# Nanobody substitutions against an archaeal DUF424 protein

This site on an archaeal DUF424 domain-containing protein posed a mixed chemical problem. Its strands and loops set hydrophobic side chains among acids, bases and exposed backbone groups, so a binder had to cover oily surface while accommodating polar neighbours that would otherwise interact with water. All structures and binding effects described here were predicted by computation, and none was measured.

Target sequence: MSLIAKVHKKDNHTIVAVCDKALFGKLLEENDKRLDLRGDFFNGDERLVSEVGDLIRNADGVNLVGSEAVKLGVEEGVIVDDNIRKIADVPYAQAVLLHD

Starting nanobody (VHH): EVKLVESGGGLVQPGGSLRLSCAASGGFFILSSMGWYRQTPGKQRDLVADIDVDGDTNYGDSVKGRFTISRDNTKNTVYLQMNSLKPEDTAVYYCARGLLFNVTGRAEDYTYWGQGTQVTVSS

The predicted pose of the binder on its target:
């Protein structure tokens, strides 16, 4: 169990924010660029990888931070390699998904 | 469809103030990072200020202490208060919106851009 997941529901849309447990509550900085994991957006609950897989497959959008989160996103087909970027050697990705 | 409409640009004397507004429509505004970037001819877009979903802000070094970014989620609008303006602040200012939560300060992460508003600081 190495993932933290937060489900955001707004206006009939579901956004799932996922980060590796080891990154939870950190501020990632590279020069003047910042990815801040300390706020509410990533402040979710620890979940099994299989549970997070279910969440992101059914989401309207995903934000994934960390090697484990991004790997899951690729395996579940919600992101592709071209969507992956890095900050401070940490991979991250985001996507808006269309269902039905 | 996501649309961004900037307003508030113009001509101002050094030491003056302007307030830029960017009205956003469509998408997940409350769940998206927003920012202001500026560009002079022949250069890349530079960070002015970003604000993330949680309200945390980041500023370009040349504007810290003079500019303030804020967002009003009830109006789907992001603002840039620009004080103590200098001739070096002359540029086209672009509103930027991410798909969702972005790395702040990285223009490449922003998906949607406005048409830009000219700010000119000159006597």
């Amino acid at each position: 169990m190495s993932l933290i997941a937060k489900v955001h529901k707004k206006d009939n849309h579901t956004i799932v924010a996922v980060c590796d447990k080891a990154l939870f509550g950190k501020l990632l900085e590279e020069n003047d660029k910042r990815l801040d994991l300390r706020g509410d957006f990533f402040n979710g609950d620890e979940r099994l990888v299989s549970e997070v897989g279910d969440l992101i497959r059914n989401a309207d959008g995903v934000n994934l931070v960390g090697s484990e989160a991004v790997k899951l996103g690729v395996e579940e087909g919600v992101i592709v390699d071209d969507n992956i970027r890095k900050i401070a050697d940490v991979p991250y990705a985001q996507a808006v998904l269309l269902h039905d | 469809e996501v649309k961004l409409v900037e307003s508030g640009g113009g001509l101002v004397q050094p030491g003056g103030s302007l307030r830029l507004s960017c009205a956003a429509s469509g998408g997940f505004f409350i769940l998206s990072s927003m920012g202001w970037y500026r560009q002079t001819p022949g250069k890349q877009r530079d960070l002015v200020a970003d604000i993330d979903v949680d309200g945390d802000t980041n500023y370009g070094d040349s504007v810290k202490g003079r500019f303030t970014i804020s967002r009003d989620n009830t109006k789907n609008t992001v603002y840039l208060q620009m004080n103590s303006l200098k001739p070096e602040d002359t540029a086209v200012y672009y509103c930027a919106r991410g798909l969702l939560f972005n790395v702040t300060g990285r223009a490449e992460d922003y998906t949607y851009w406005g048409q830009g508003t000219q700010v000119t600081v000159s006597s």

Residues were numbered sequentially along each chain, without an antibody numbering scheme. The nanobody met the target through its binding loops, CDR1, CDR2 and CDR3. Each candidate was made from and compared with the baseline, meaning the best design up to that point.

## L31E

The L31E variant was predicted to bind far less tightly than the starting design, which remained the baseline. In CDR1, L31 had rested against target H8, I15 and F41, whereas glutamate only grazed H8 and F41. Binder F101 also lost contact with target F41. A carboxylate is costly to strip of water, and it probably suited this largely nonpolar patch poorly.

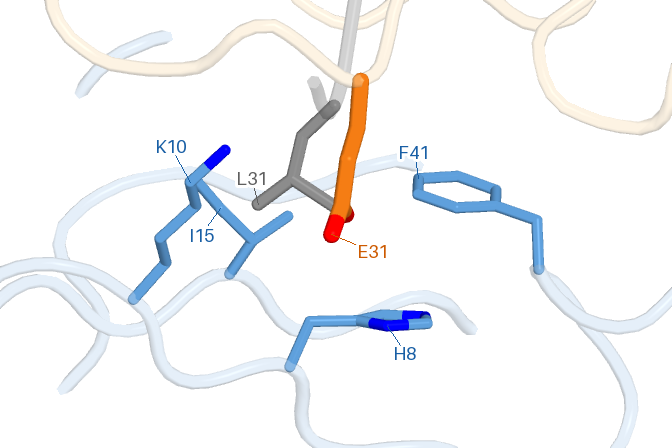
L31E near target H8, K10, I15 and F41, with the old side chain gray, the new one orange and target residues blue. Each close-up shows one of several predicted models, with close polar atoms joined by dashes; a bond that most other predictions lack is treated as absent in the text.

## F101Y

The model indicated that F101Y weakened the interface, so it was set aside. Tyrosine preserved this CDR3 residue's packing against target L35, F41 and F42, and added a hydrogen bond to the backbone of target D36. Elsewhere, binder D56 lost its salt bridge to target R34, and binder G105 its backbone hydrogen bond to target K33. The new bond may not have repaid the cost of accommodating a hydroxyl.

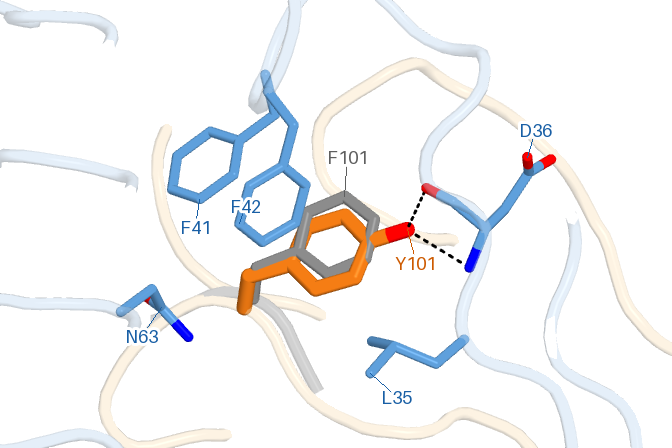
F101Y with target L35, D36, F41, F42 and N63.

## D56H

The D56H form was predicted to grip the target more tightly and became the baseline. In CDR2, aspartate had formed a salt bridge with target R34 but also sat near the negative charge of target D36. Histidine gave up the bridge, lay against D36 and hydrogen-bonded to it, while binder L99 gained contact with target A95. Replacing repulsion with a compatible polar contact probably outweighed the lost ion pair.

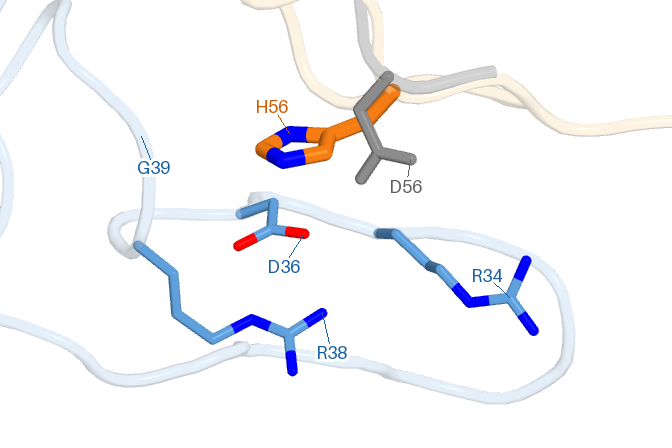
D56H with target R34, D36, R38 and G39.

## T104R

The computed outcome of T104R was a greatly destabilized complex, and threonine stayed. This CDR3 position kept its backbone-to-backbone hydrogen bond with target R34 but lost a further bond to that residue's backbone. Binder N58 also lost its bond to the backbone of target D32. Threonine's short, hydroxyl-bearing side chain probably fitted beside the strand in a way that long, flexible arginine could not.

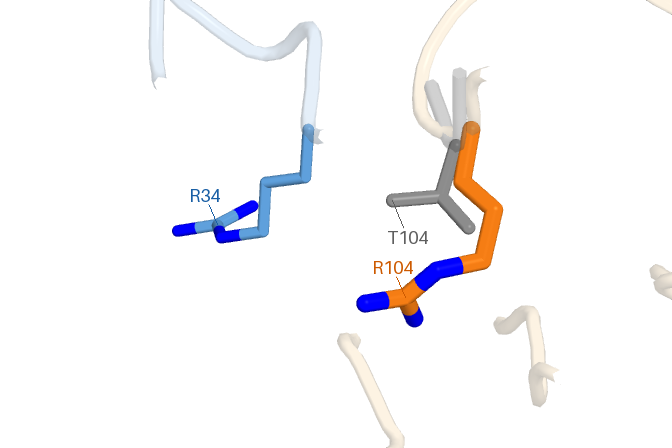
T104R beside target R34.

## R106H

The R106H variant was predicted to bind less tightly than the baseline and was dropped. Histidine kept this CDR3 position against target K33 but lacked arginine's hydrogen bonds to target Y92 and the K86 backbone. Binder D109 gained a salt bridge to target K33, while binder L99, L100 and F101 each lost some packing. With changes so scattered, the cause was uncertain.

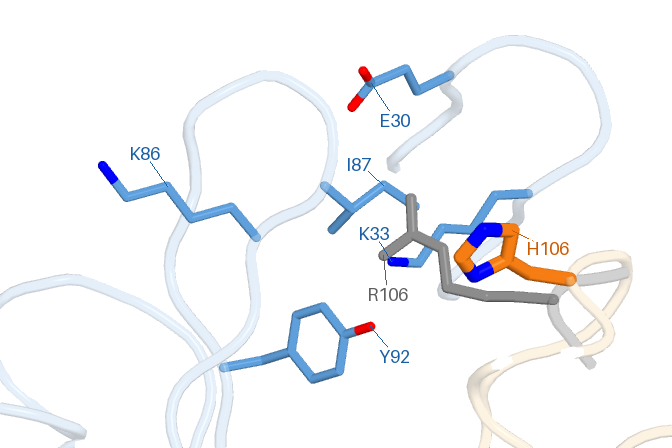
R106H with target E30, K33, K86, I87 and Y92.

## L99N

In the model, L99N greatly weakened the interface, so leucine was retained. This CDR3 residue had lain across target Q94, A95 and V96, where asparagine found no lasting contact. The backbone hydrogen bond from binder F101 to target Q94 also disappeared. A small polar amide probably could not replace leucine's nonpolar cover over this strand.

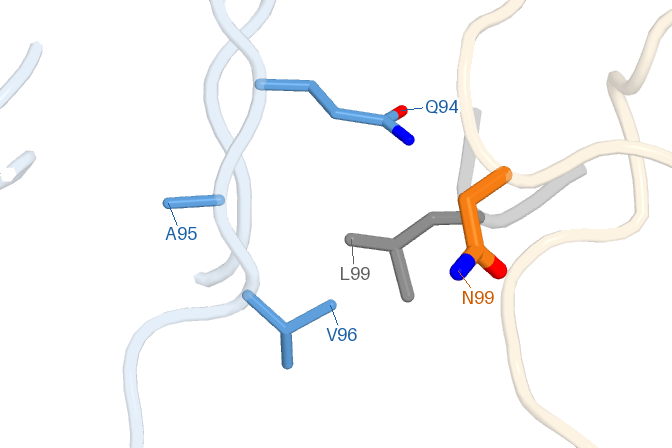
L99N with target Q94, A95 and V96.

## F101W

The F101W form was predicted to hold the target far less tightly and was not kept. Phenylalanine had nestled among target L35, F41 and F42, with its backbone hydrogen-bonded to target N63 and Q94. Tryptophan lost these interactions and simply leaned on Q94. Its larger ring system was probably too bulky for the space, displacing the backbone as well.

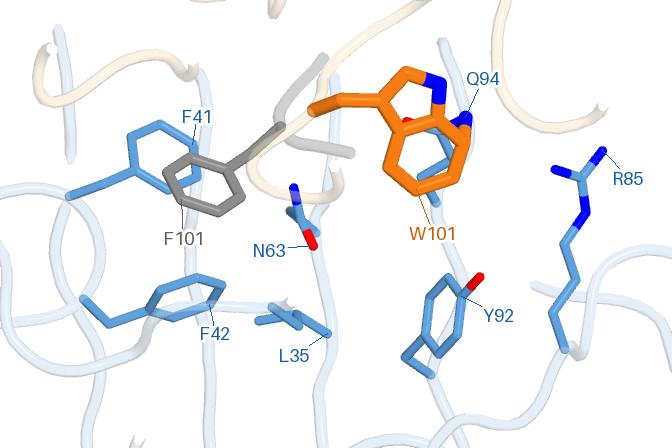
F101W with target L35, F41, F42, N63 and Q94.

## L31F

L31F stabilized the modelled complex and joined D56H in the baseline. Phenylalanine maintained leucine's contacts with target H8 and I15 and exchanged target F41 for K10. Lysine has a long hydrocarbon stem beneath its charge, which offers a useful surface to an aromatic ring. Together with L31E, this suggested that the patch rewarded broad nonpolar contact.

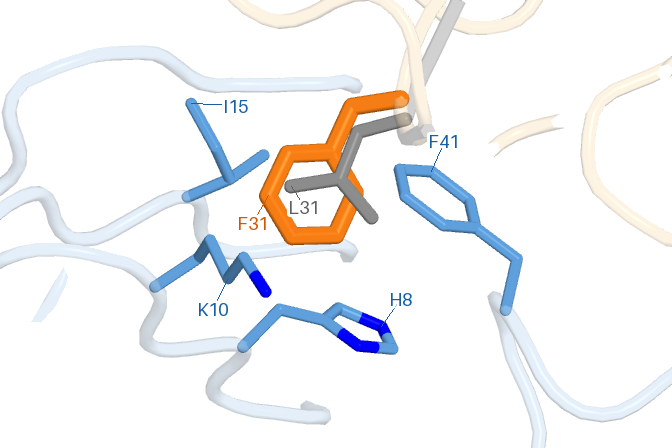
L31F with target H8, K10, I15 and F41.

## V103W

The V103W variant was predicted to bind much less tightly than the baseline, so valine stayed. In CDR3, valine had fitted against target L35, I87 and Y92. Tryptophan reached target K33 and Q94 but lost I87, and binder T104 and R106 lost hydrogen bonds to the target backbone at R34 and K86, respectively. The added bulk probably disturbed the seating of the surrounding loop.

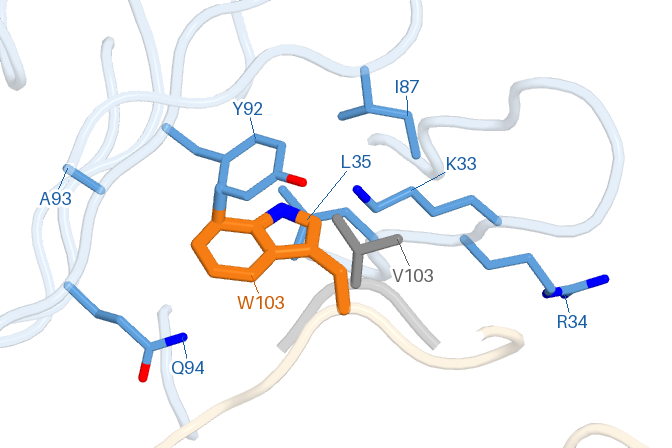
V103W with target K33, L35, I87, Y92 and Q94.

## F101V

The model indicated that F101V weakened the interface, and the baseline stood. Valine touched only target Q94, giving up the contacts with target L35, F41 and F42 along with this position's backbone hydrogen bonds. Binder N102 and R106 also lost bonds to target Q94 and Y92, respectively. Although hydrophobic, valine was probably too short to reach the cluster that phenylalanine occupied.

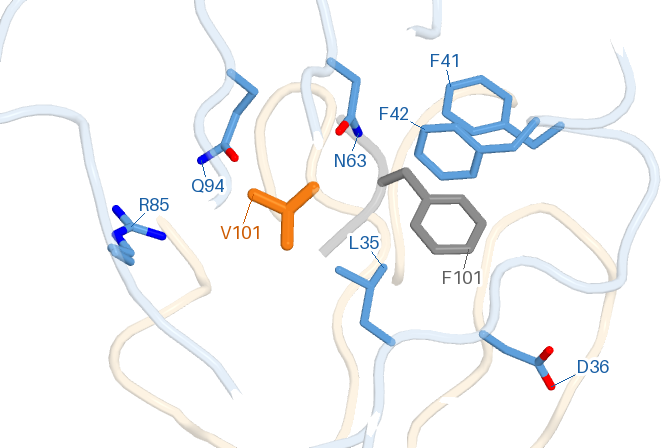
F101V with target L35, F41, F42, N63 and Q94.

## L99F

The L99F form was predicted to grip less tightly and was set aside. Phenylalanine still covered target Q94, A95 and V96 and added a backbone hydrogen bond to Q94. However, binder L100 lost contact with target I15, and binder N58 lost its bond to target D32. The ring may have fitted at the expense of other residues, suggesting that shape mattered here alongside hydrophobicity.

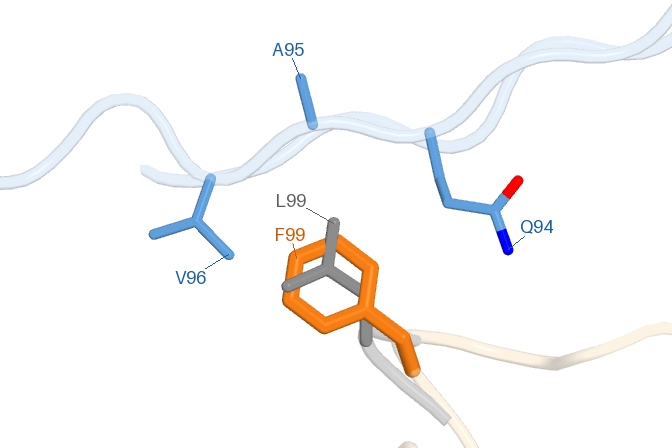
L99F with target Q94, A95 and V96.

## R106F

The computed outcome of R106F was a less stable complex, so it was not carried forward. Like histidine, phenylalanine stayed against target K33 without the hydrogen bonds to target K86 and Y92. Binder D109 gained packing on target Y92, and binder D61 no longer lay near the like-charged target D32. These mixed changes gave no clear explanation for the decline.

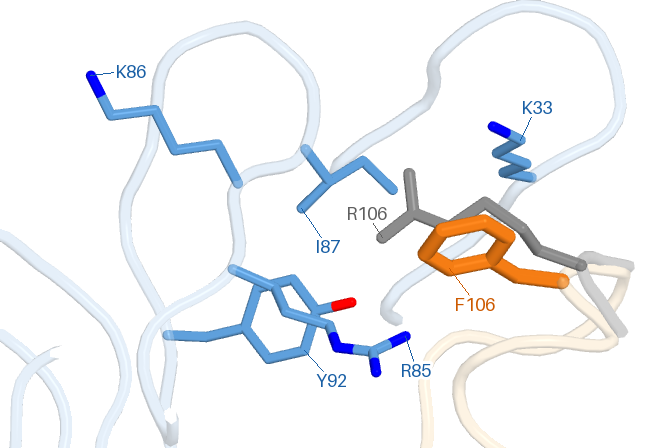
R106F with target K33, R85, K86, I87 and Y92.

## D109P

The D109P variant was predicted to bind far less tightly than the baseline and was dropped. This CDR3 aspartate had formed a salt bridge with target R85 and a hydrogen bond with target Y92, whereas proline made no persistent contact. Proline removes the charge and also restricts the backbone, so either effect could have contributed.

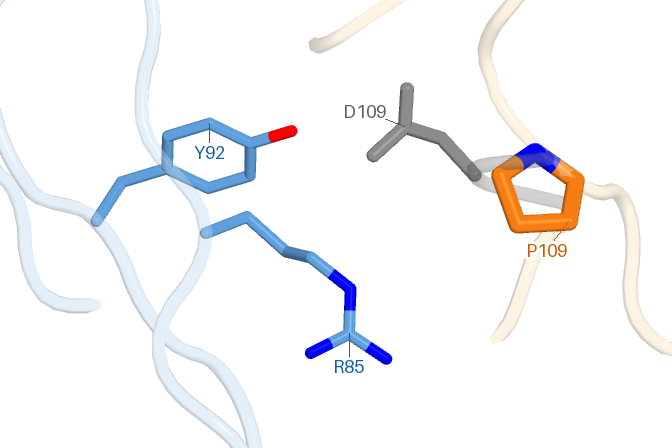
D109P with target R85 and Y92.

## R106S

In the model, R106S left the interface about as strong as before, and the baseline was unchanged. Serine kept contact with target K33 but lost the hydrogen bonds to target K86 and Y92. Those bonds therefore seemed dispensable, and their loss alone was unlikely to explain the histidine and phenylalanine results.

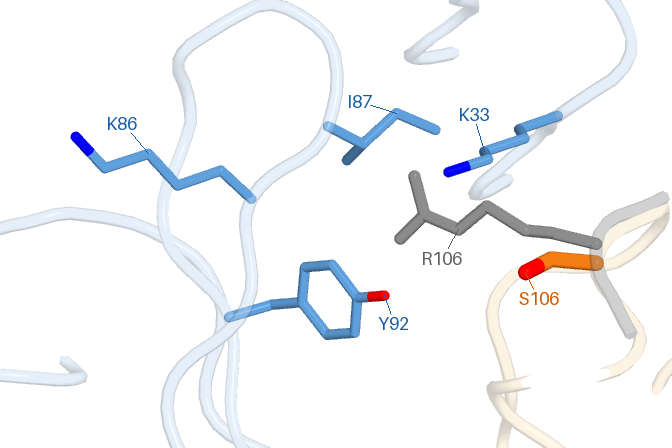
R106S with target K33, K86, I87 and Y92.

## R106W

The R106W form was predicted to grip more tightly and entered the baseline alongside L31F/D56H. Tryptophan also gave up arginine's hydrogen bonds, but it lay against target R85 as well as K33. Binder N58 and D109 gained packing on target R34 and Y92, respectively, although binder L100 and F101 lost interactions with target Q94. No other residue tried here packed against R85, so the broad indole's reach toward that cationic side chain plausibly supplied the gain.

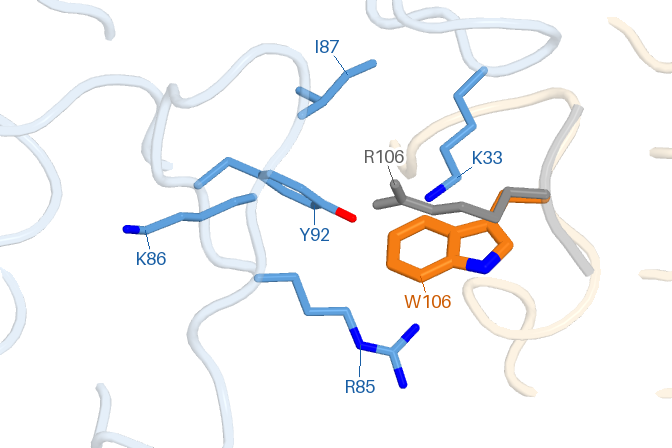
R106W with target K33, R85, K86, I87 and Y92.

## F101G

F101G greatly destabilized the modelled complex, and phenylalanine was retained. Glycine lost contact with target L35, F41 and F42 and merely brushed target N63 and Q94. Neighbouring binder L100 picked up contacts, apparently too little to compensate. Removing the ring probably left the hydrophobic cluster uncovered and made the loop more flexible.

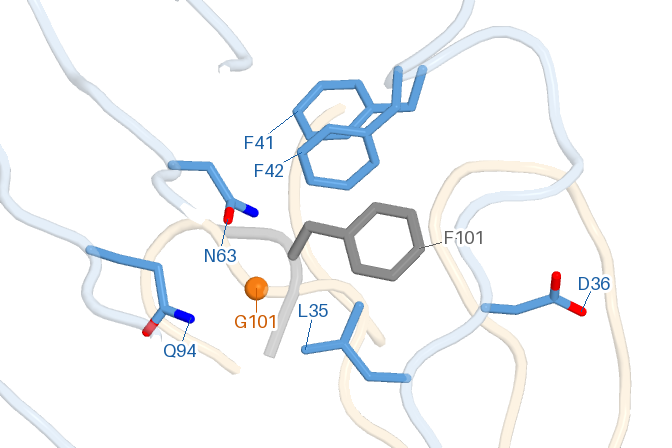
F101G with target L35, F41, F42, N63 and Q94.

## L31F/D56H/R106W

The best design carried L31F/D56H/R106W. It was predicted to bind far better than the starting nanobody, and its interface was modelled with confidence.

Final sequence: EVKLVESGGGLVQPGGSLRLSCAASGGFFIFSSMGWYRQTPGKQRDLVADIDVDGHTNYGDSVKGRFTISRDNTKNTVYLQMNSLKPEDTAVYYCARGLLFNVTGWAEDYTYWGQGTQVTVSS

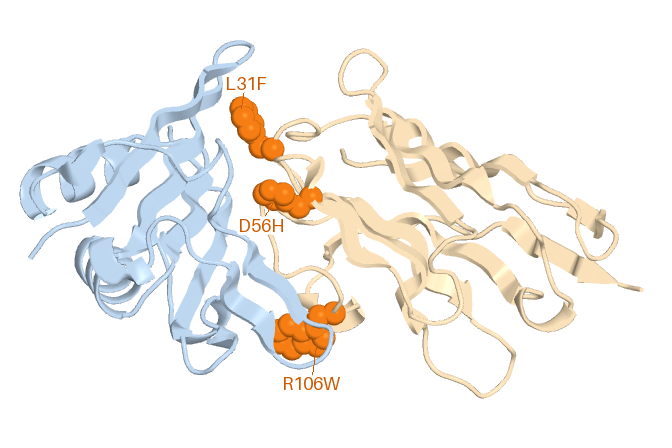
The whole final complex, with the target pale blue, the binder pale orange and the L31F/D56H/R106W side chains as orange spheres.

## What the predictions favored

The predictions favored a closely fitted hydrophobic core in CDR3. Binder F101 suited target L35, F41 and F42 better than the smaller, larger or hydroxylated alternatives tried. Binder position 99 preferred leucine to an amide or an aromatic ring, and position 103 preferred compact valine to tryptophan. Polar support came from binder T104 against the backbone of target R34, and from binder D109 beside target R85 and Y92.

Around that core, the favored binder residues were phenylalanine at 31 against target H8, K10 and I15, histidine at 56 beside target D36, and tryptophan at 106 spanning target K33 and R85. The predictions argued against acids at binder positions 31 and 56, arginine at 104, the smaller rings of histidine or phenylalanine at 106, proline at 109, and extra bulk at 99, 101 or 103.